# A nanobody against a betaproteobacterial DNA-binding protein

The surface this nanobody covers is a patch of helices and loops where arginines lie among small and hydrophobic residues. It belongs to a DNA-binding protein from Betaproteobacteria, and the sequence shown may be a single domain. All structures and binding outcomes here are computed, not measured.

Target: MQTNDLAEKMLKEFGPLMGGEDLRRALGYRTSAALARAARMGAVGVAVFDIPNRRGKFALTVDVAAWLTSLRNRKV

Starting nanobody: QVQLVESGGGLVQAGGSLRLSCAASGITSNIVAMGWYRQAPGKERELVAGIDVRFGSTYYADSVKGRFTISRDNAKNTVYLQMNSLKPEDTAVYYCAANDDSGDAESYWGQGTQVTVSS

Predicted complex (target, then binder):
Amino acid sequence: MQTNDLAEKMLKEFGPLMGGEDLRRALGYRTSAALARAARMGAVGVAVFDIPNRRGKFALTVDVAAWLTSLRNRKV
Amino acid sequence: QVQLVESGGGLVQAGGSLRLSCAASGITSNIVAMGWYRQAPGKERELVAGIDVRFGSTYYADSVKGRFTISRDNAKNTVYLQMNSLKPEDTAVYYCAANDDSGDAESYWGQGTQVTVSS
Repeated sequence: MQTNDLAEKMLKEFGPLMGGEDLRRALGYRTSAALARAARMGAVGVAVFDIPNRRGKFALTVDVAAWLTSLRNRKV
Repeated sequence: QVQLVESGGGLVQAGGSLRLSCAASGITSNIVAMGWYRQAPGKERELVAGIDVRFGSTYYADSVKGRFTISRDNAKNTVYLQMNSLKPEDTAVYYCAANDDSGDAESYWGQGTQVTVSS
């Protein structure tokens, strides 16, 4: 699946902004605390950010899709 | 429980290089991230470089981009910080930190290693 196809499907499912459990699962963290600690250390491969007066980390759905595509394209 | 031990600090002339190592021991299977911080006298501790040890994504503070490289030995729970083109303002105690994937808010920390860059 190409980046555009995955991004289109993810936009349909999640909207333009991912947060909460959807983001945590997409980025492969077992807990929200693990995601938050990794983000403070700069150890997250997608740009994550805070939204004022909102808890947790957020990312643009298209950036998550692009990141997932980049992982798939690496040889395991 | 995870223990972190830094090594490789010392005194070096400006323009020189040093390589720091951070070895993790104990229960290390759940470590997802490791990083290097530094603290100069009279300043707050700052993040220098970070690495996602699962997927290899890296981060660098602007002050060290192009000069410092973080890397990991996949066969060991060891990360390295290669520091090139060192400047006197890089003088600090350098600390290794590690995060597991638990619900805990805190990182594991090493004792620190002194890096001193002379003119």

Numbering runs sequentially along each chain, with no antibody scheme. Each candidate is compared with the working design, the best one up to that point, which stays the same unless a mutation is carried forward.

## The aspartates of CDR3

The first candidate changes aspartate 100 to proline. Asp100 holds the target's Arg37 through a salt bridge and a backbone hydrogen bond. Predicted binding is reduced, and the model cannot place the candidate reliably. Proline removes the charge and restricts the backbone, and either might unsettle the loop.

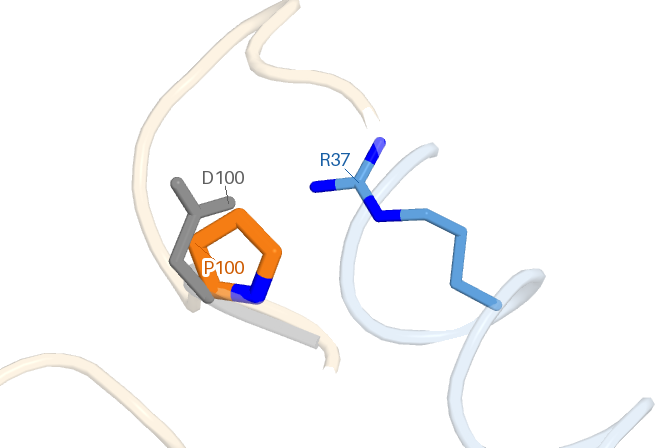
Aspartate 100 to proline near the target's Arg37, with the old side chain gray, the new one orange and target residues blue. Only one of the repeated predictions is pictured each time, with dashes for its possible hydrogen bonds; a bond that most other predictions lack is treated as absent in the text.

Next door, aspartate 101 to valine replaces a residue that lies against the target's Arg30 and forms a salt bridge with it. Predicted affinity falls sharply, and no trustworthy pose emerges. Valine can neither pair with a charge nor hydrogen bond through its side chain, which probably matters on this polar stretch.

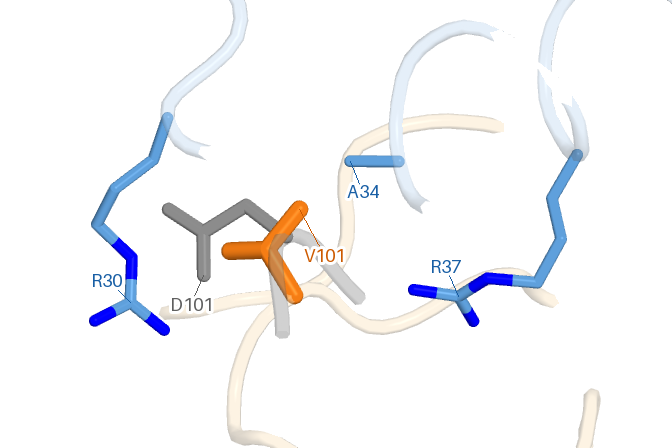
Aspartate 101 to valine, laid onto the earlier pose, with the target's Arg30, Ala34 and Arg37.

Asp104 hydrogen bonds through its backbone to the target's Arg37. With aspartate 104 to glutamine, the nanobody is a far poorer predicted binder, and its placement is uncertain. Glutamine could keep a backbone bond, so that contact does not explain the loss. Charge or loop shape may be involved.

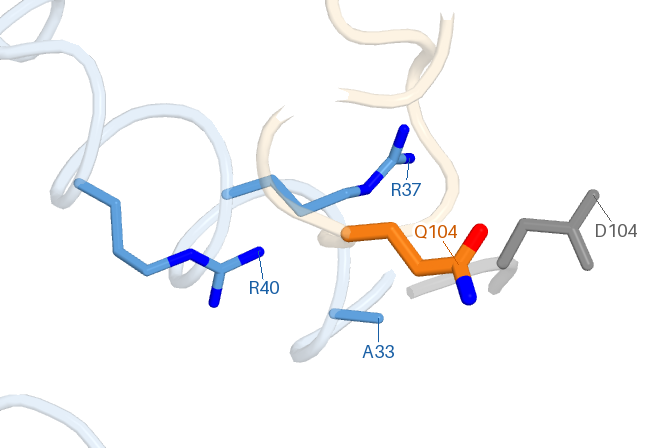
Aspartate 104 to glutamine, laid onto the earlier pose, with the target's Ala33, Arg37 and Arg40.

## The target surface from Thr31 to Ala43

In CDR2, aspartate 52 to threonine alters a residue resting on the target's Ala43. The mutation is expected to hurt badly, and it yields no dependable complex. Such a modest contact hardly accounts for this; the aspartate may help shape its own loop.

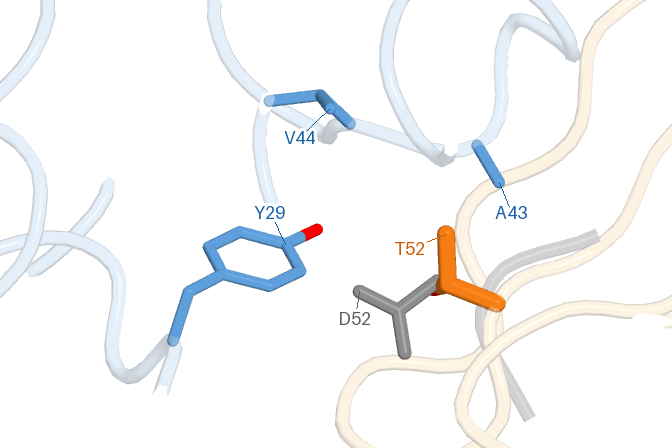
Aspartate 52 to threonine, laid onto the earlier pose, with the target's Tyr29, Ala43 and Val44.

Glycine 103 to leucine adds a side chain where CDR3 only grazes the target's Thr31 and Ala33. This candidate is predicted to bind more weakly. Leu103 merely brushes Thr31. The binder's Asp101 gains contact with the target's Tyr29 and Ala34, but Asn99 leaves Met41, Asp100 loses its salt bridge to Arg37, and Ser102 loses its backbone bond to Thr31. The loop seems to shift, with little gained from the leucine itself.

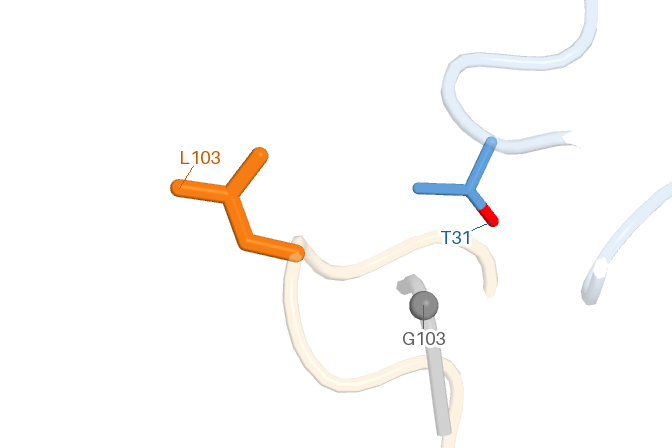
Glycine 103 to leucine beside the target's Thr31, with the old binder laid onto the new pose.

The binder's Asn99 sits against the target's Arg37 and Met41 and hydrogen bonds to the Arg37 backbone. With asparagine 99 to isoleucine, predicted affinity rises, and the mutation joins the working design.

Ile99 gives up the hydrogen bond but touches both residues still. A compact, branched hydrocarbon plausibly suits the methionine and the nonpolar stem of the arginine. The binder's Asp101 now meets the target's Tyr29 and hydrogen bonds to the side chain and backbone of Thr31. Meanwhile Ser102 loses its bond to Thr31, and Asp100 loses its salt bridge and backbone bond to Arg37, so those links appear dispensable.

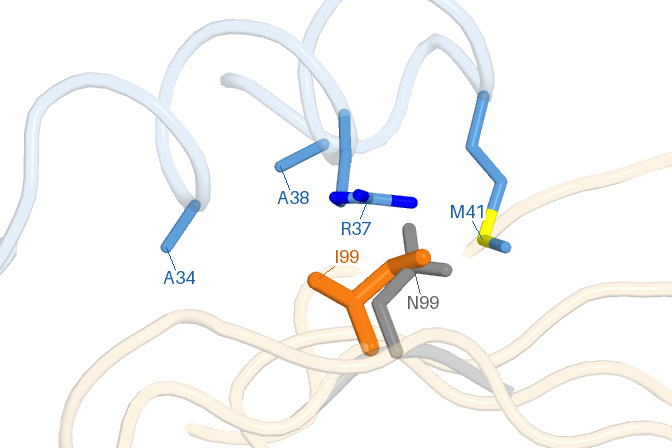
Asparagine 99 to isoleucine among the target's Ala34, Arg37, Ala38 and Met41.

## CDR2 and the adjacent CDR1

Serine 57 to aspartate puts a charge where CDR2 lightly touches the target's Val44, Gly45 and Trp67. The candidate is predicted to bind much more tightly and becomes the working design, retaining Ile99.

Asp57 settles against Gly45, hydrogen bonds to Trp67 and forms a salt bridge with Arg74, while the binder's Asp52 loses contact with the target's Ala43. The likely gain is that a carboxylate can engage both the indole NH and the arginine, neither of which the serine bonds with.

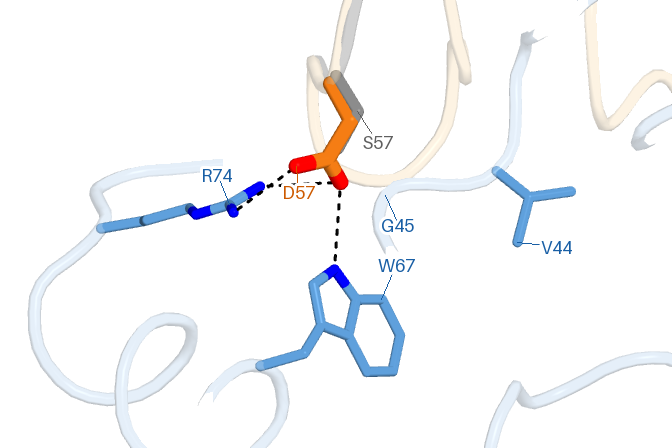
Serine 57 to aspartate with the target's Val44, Gly45, Trp67 and Arg74.

In CDR1, glycine 35 to glutamine enlarges a residue that just reaches the target's Met41. Predicted binding is greatly reduced, and the model finds no convincing arrangement. There may be too little room for a long side chain here.

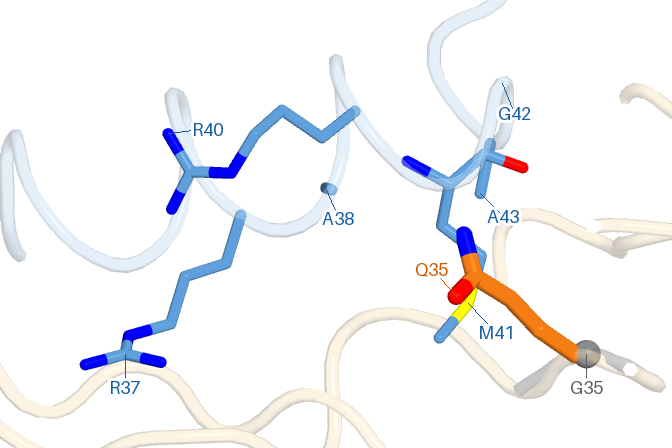
Glycine 35 to glutamine, laid onto the earlier pose, with the target's Arg37, Ala38 and Arg40 through Ala43.

The binder's Thr58 makes only glancing contact with the target's Gly42. Changing threonine 58 to histidine leaves predicted binding essentially unchanged, and the working design keeps threonine. His58 is just as marginal, suggesting that this side chain has little role in the interface.

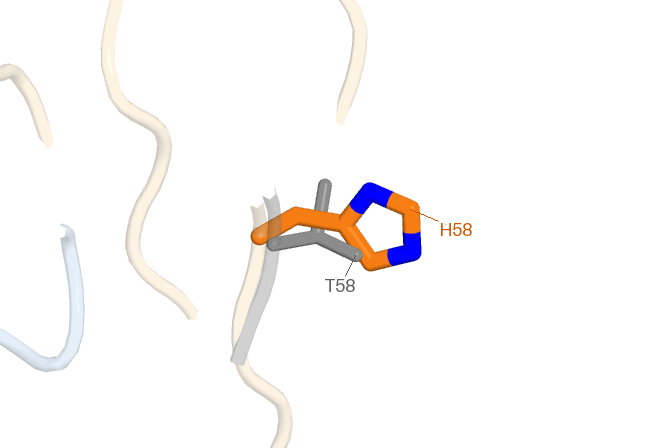
Threonine 58 to histidine, with no target residue close enough to be drawn.

Arginine 54 to proline replaces a side chain that hydrogen bonds to the target backbone at Leu27 and Gly28, and both bonds with and leans on Tyr29. The result is a much poorer predicted binder with no reliable pose. Proline lacks the reach and the hydrogen bond donors that arginine offers this patch, a likely cause of the drop.

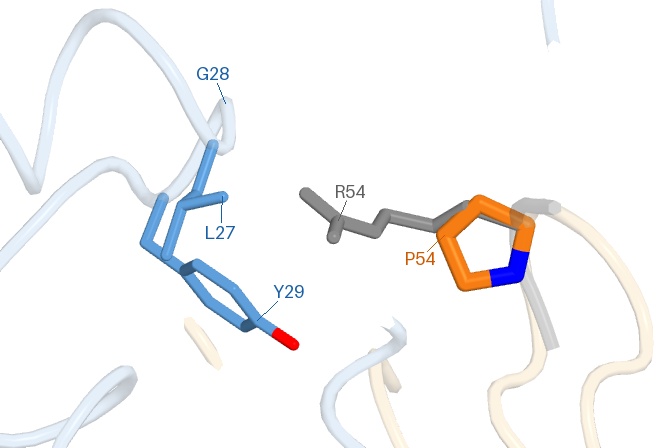
Arginine 54 to proline beside the target's Leu27, Gly28 and Tyr29.

The binder's Tyr59 covers the target's Gly42. With tyrosine 59 to isoleucine, predicted affinity falls. Ile59 still touches Gly42, and the binder's Ile99 picks up the target's Ala38, so no lost contact explains the result. A flat ring may cover the exposed glycine backbone better than a branched chain.

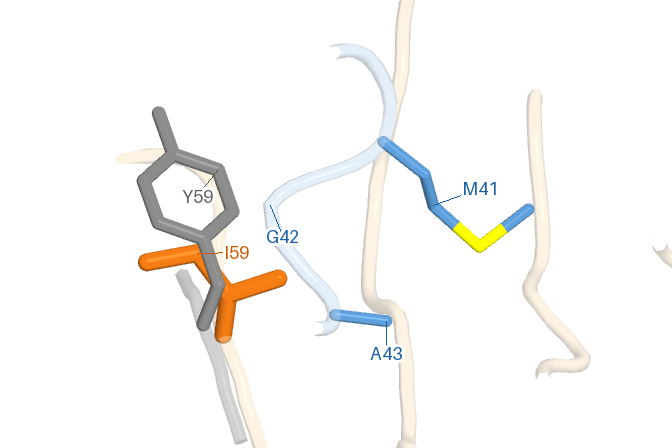
Tyrosine 59 to isoleucine near the target's Met41, Gly42 and Ala43.

Arginine 54 to threonine puts a small polar residue in place of the one bonded to the target's Leu27, Gly28 and Tyr29. It is expected to hurt severely, and the complex cannot be modelled with confidence. A short hydroxyl side chain probably cannot span those partners.

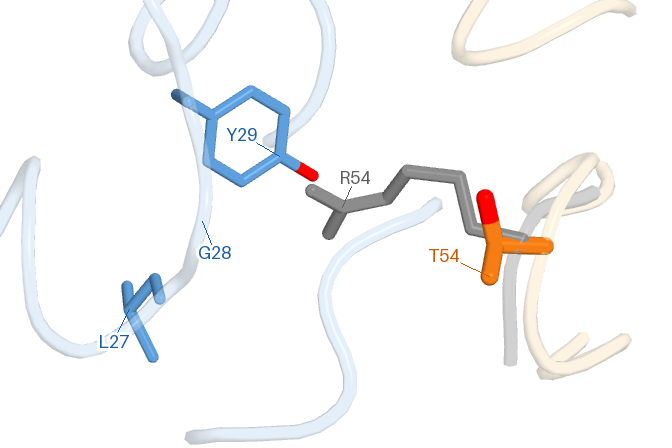
Arginine 54 to threonine with the target's Leu27, Gly28 and Tyr29.

Arginine 54 to isoleucine presents a hydrophobic side chain to the same target residues. This candidate is predicted to bind far more weakly, again without a credible pose. With proline, threonine and isoleucine faring alike, the position seems to need arginine's length and hydrogen bonding, and perhaps its charge.

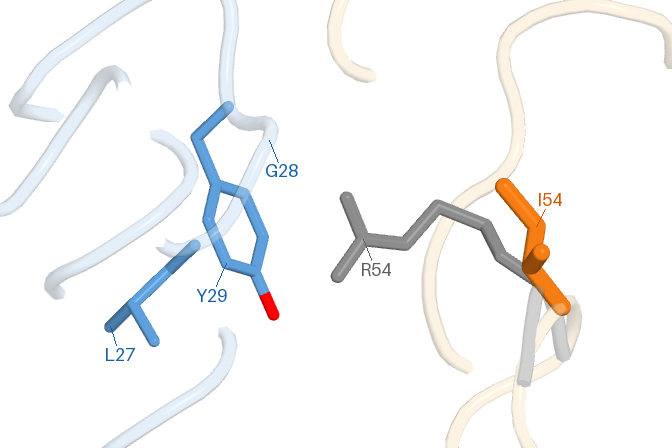
Arginine 54 to isoleucine next to the target's Leu27, Gly28 and Tyr29.

## Around the target's Met41 and Gly45

In the working design, Ile99 nestles against the target's Ala34, Arg37 and Met41. Changing isoleucine 99 to methionine greatly reduces predicted binding. Met99 touches Arg37 and Ala38 but leaves Ala34 and Met41. The binder's Asp52 regains the target's Ala43, while Val32 loses Tyr29 and Asp101 loses its hydrogen bonds to Thr31. Hydrophobicity alone seems insufficient, and isoleucine's branched shape may be what seats the loop.

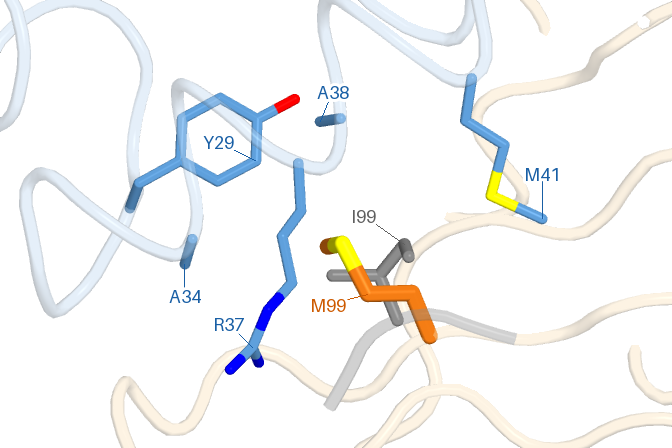
Isoleucine 99 to methionine with the target's Tyr29, Ala34, Arg37, Ala38 and Met41.

Aspartate 57 to proline replaces the residue that rests on the target's Gly45 and bonds with Trp67 and Arg74. Predicted affinity falls steeply. Pro57 keeps only the Gly45 contact. Like serine, it makes neither polar link, which supports the carboxylate as the source of the modelled gain here.

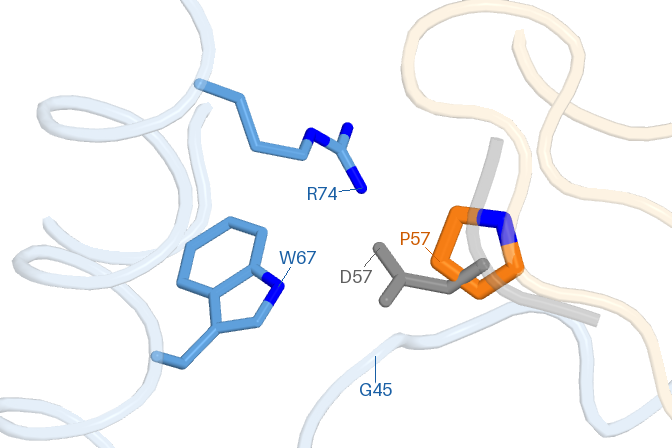
Aspartate 57 to proline with the target's Gly45, Trp67 and Arg74.

Alanine 33 to proline alters a CDR1 residue that skims the target's Ala38, Met41 and Ala43. The candidate is a far poorer predicted binder. Pro33 presses more closely on Ala38 and Met41, but the binder's Arg54 loses its hydrogen bond to the target's Tyr29. The rigid ring may disturb the neighbouring loops at a cost that outweighs the extra contact.

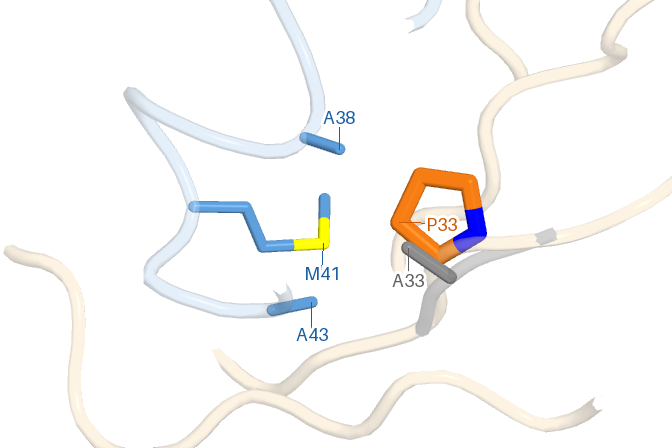
Alanine 33 to proline near the target's Ala38, Met41 and Ala43.

## What this target wants

The best design overall carries asparagine 99 to isoleucine and serine 57 to aspartate. It is predicted to bind much more tightly than the starting nanobody, and its interface is modelled with confidence.

Final nanobody: QVQLVESGGGLVQAGGSLRLSCAASGITSNIVAMGWYRQAPGKERELVAGIDVRFGDTYYADSVKGRFTISRDNAKNTVYLQMNSLKPEDTAVYYCAAIDDSGDAESYWGQGTQVTVSS

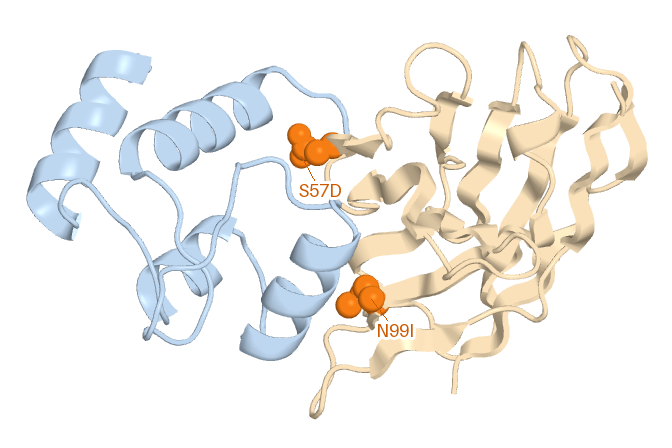
The whole final complex, target pale blue and binder pale orange, with the side chains that differ from the start as orange spheres.

In CDR2, the predictions favor arginine at 54 for the target's Leu27 to Tyr29, aspartate at 57 for its Trp67 and Arg74, and tyrosine at 59 over its Gly42. In CDR3, they favor compact, branched isoleucine at 99 against the target's Ala34, Arg37 and Met41, and aspartate at 101 beside its Arg30 and Thr31.

Other modelled contacts are untested: the binder's Phe55 with the target's Trp67, Leu71 and Arg74, Val32 with Tyr29, Leu47 with Met41, Ala105 with Ala33 and Ala34, and Ser107 with Arg37. Binder position 58 tolerates histidine without predicted benefit.

The predictions disfavor proline at binder positions 33, 54, 57 and 100, methionine at 99, and bulk in place of Gly35 or Gly103. They also favor keeping the binder's Asp52, Asp100 and Asp104: the one replacement tried for each, in the starting design, lowers predicted affinity, even though none makes a notable contact in the final complex.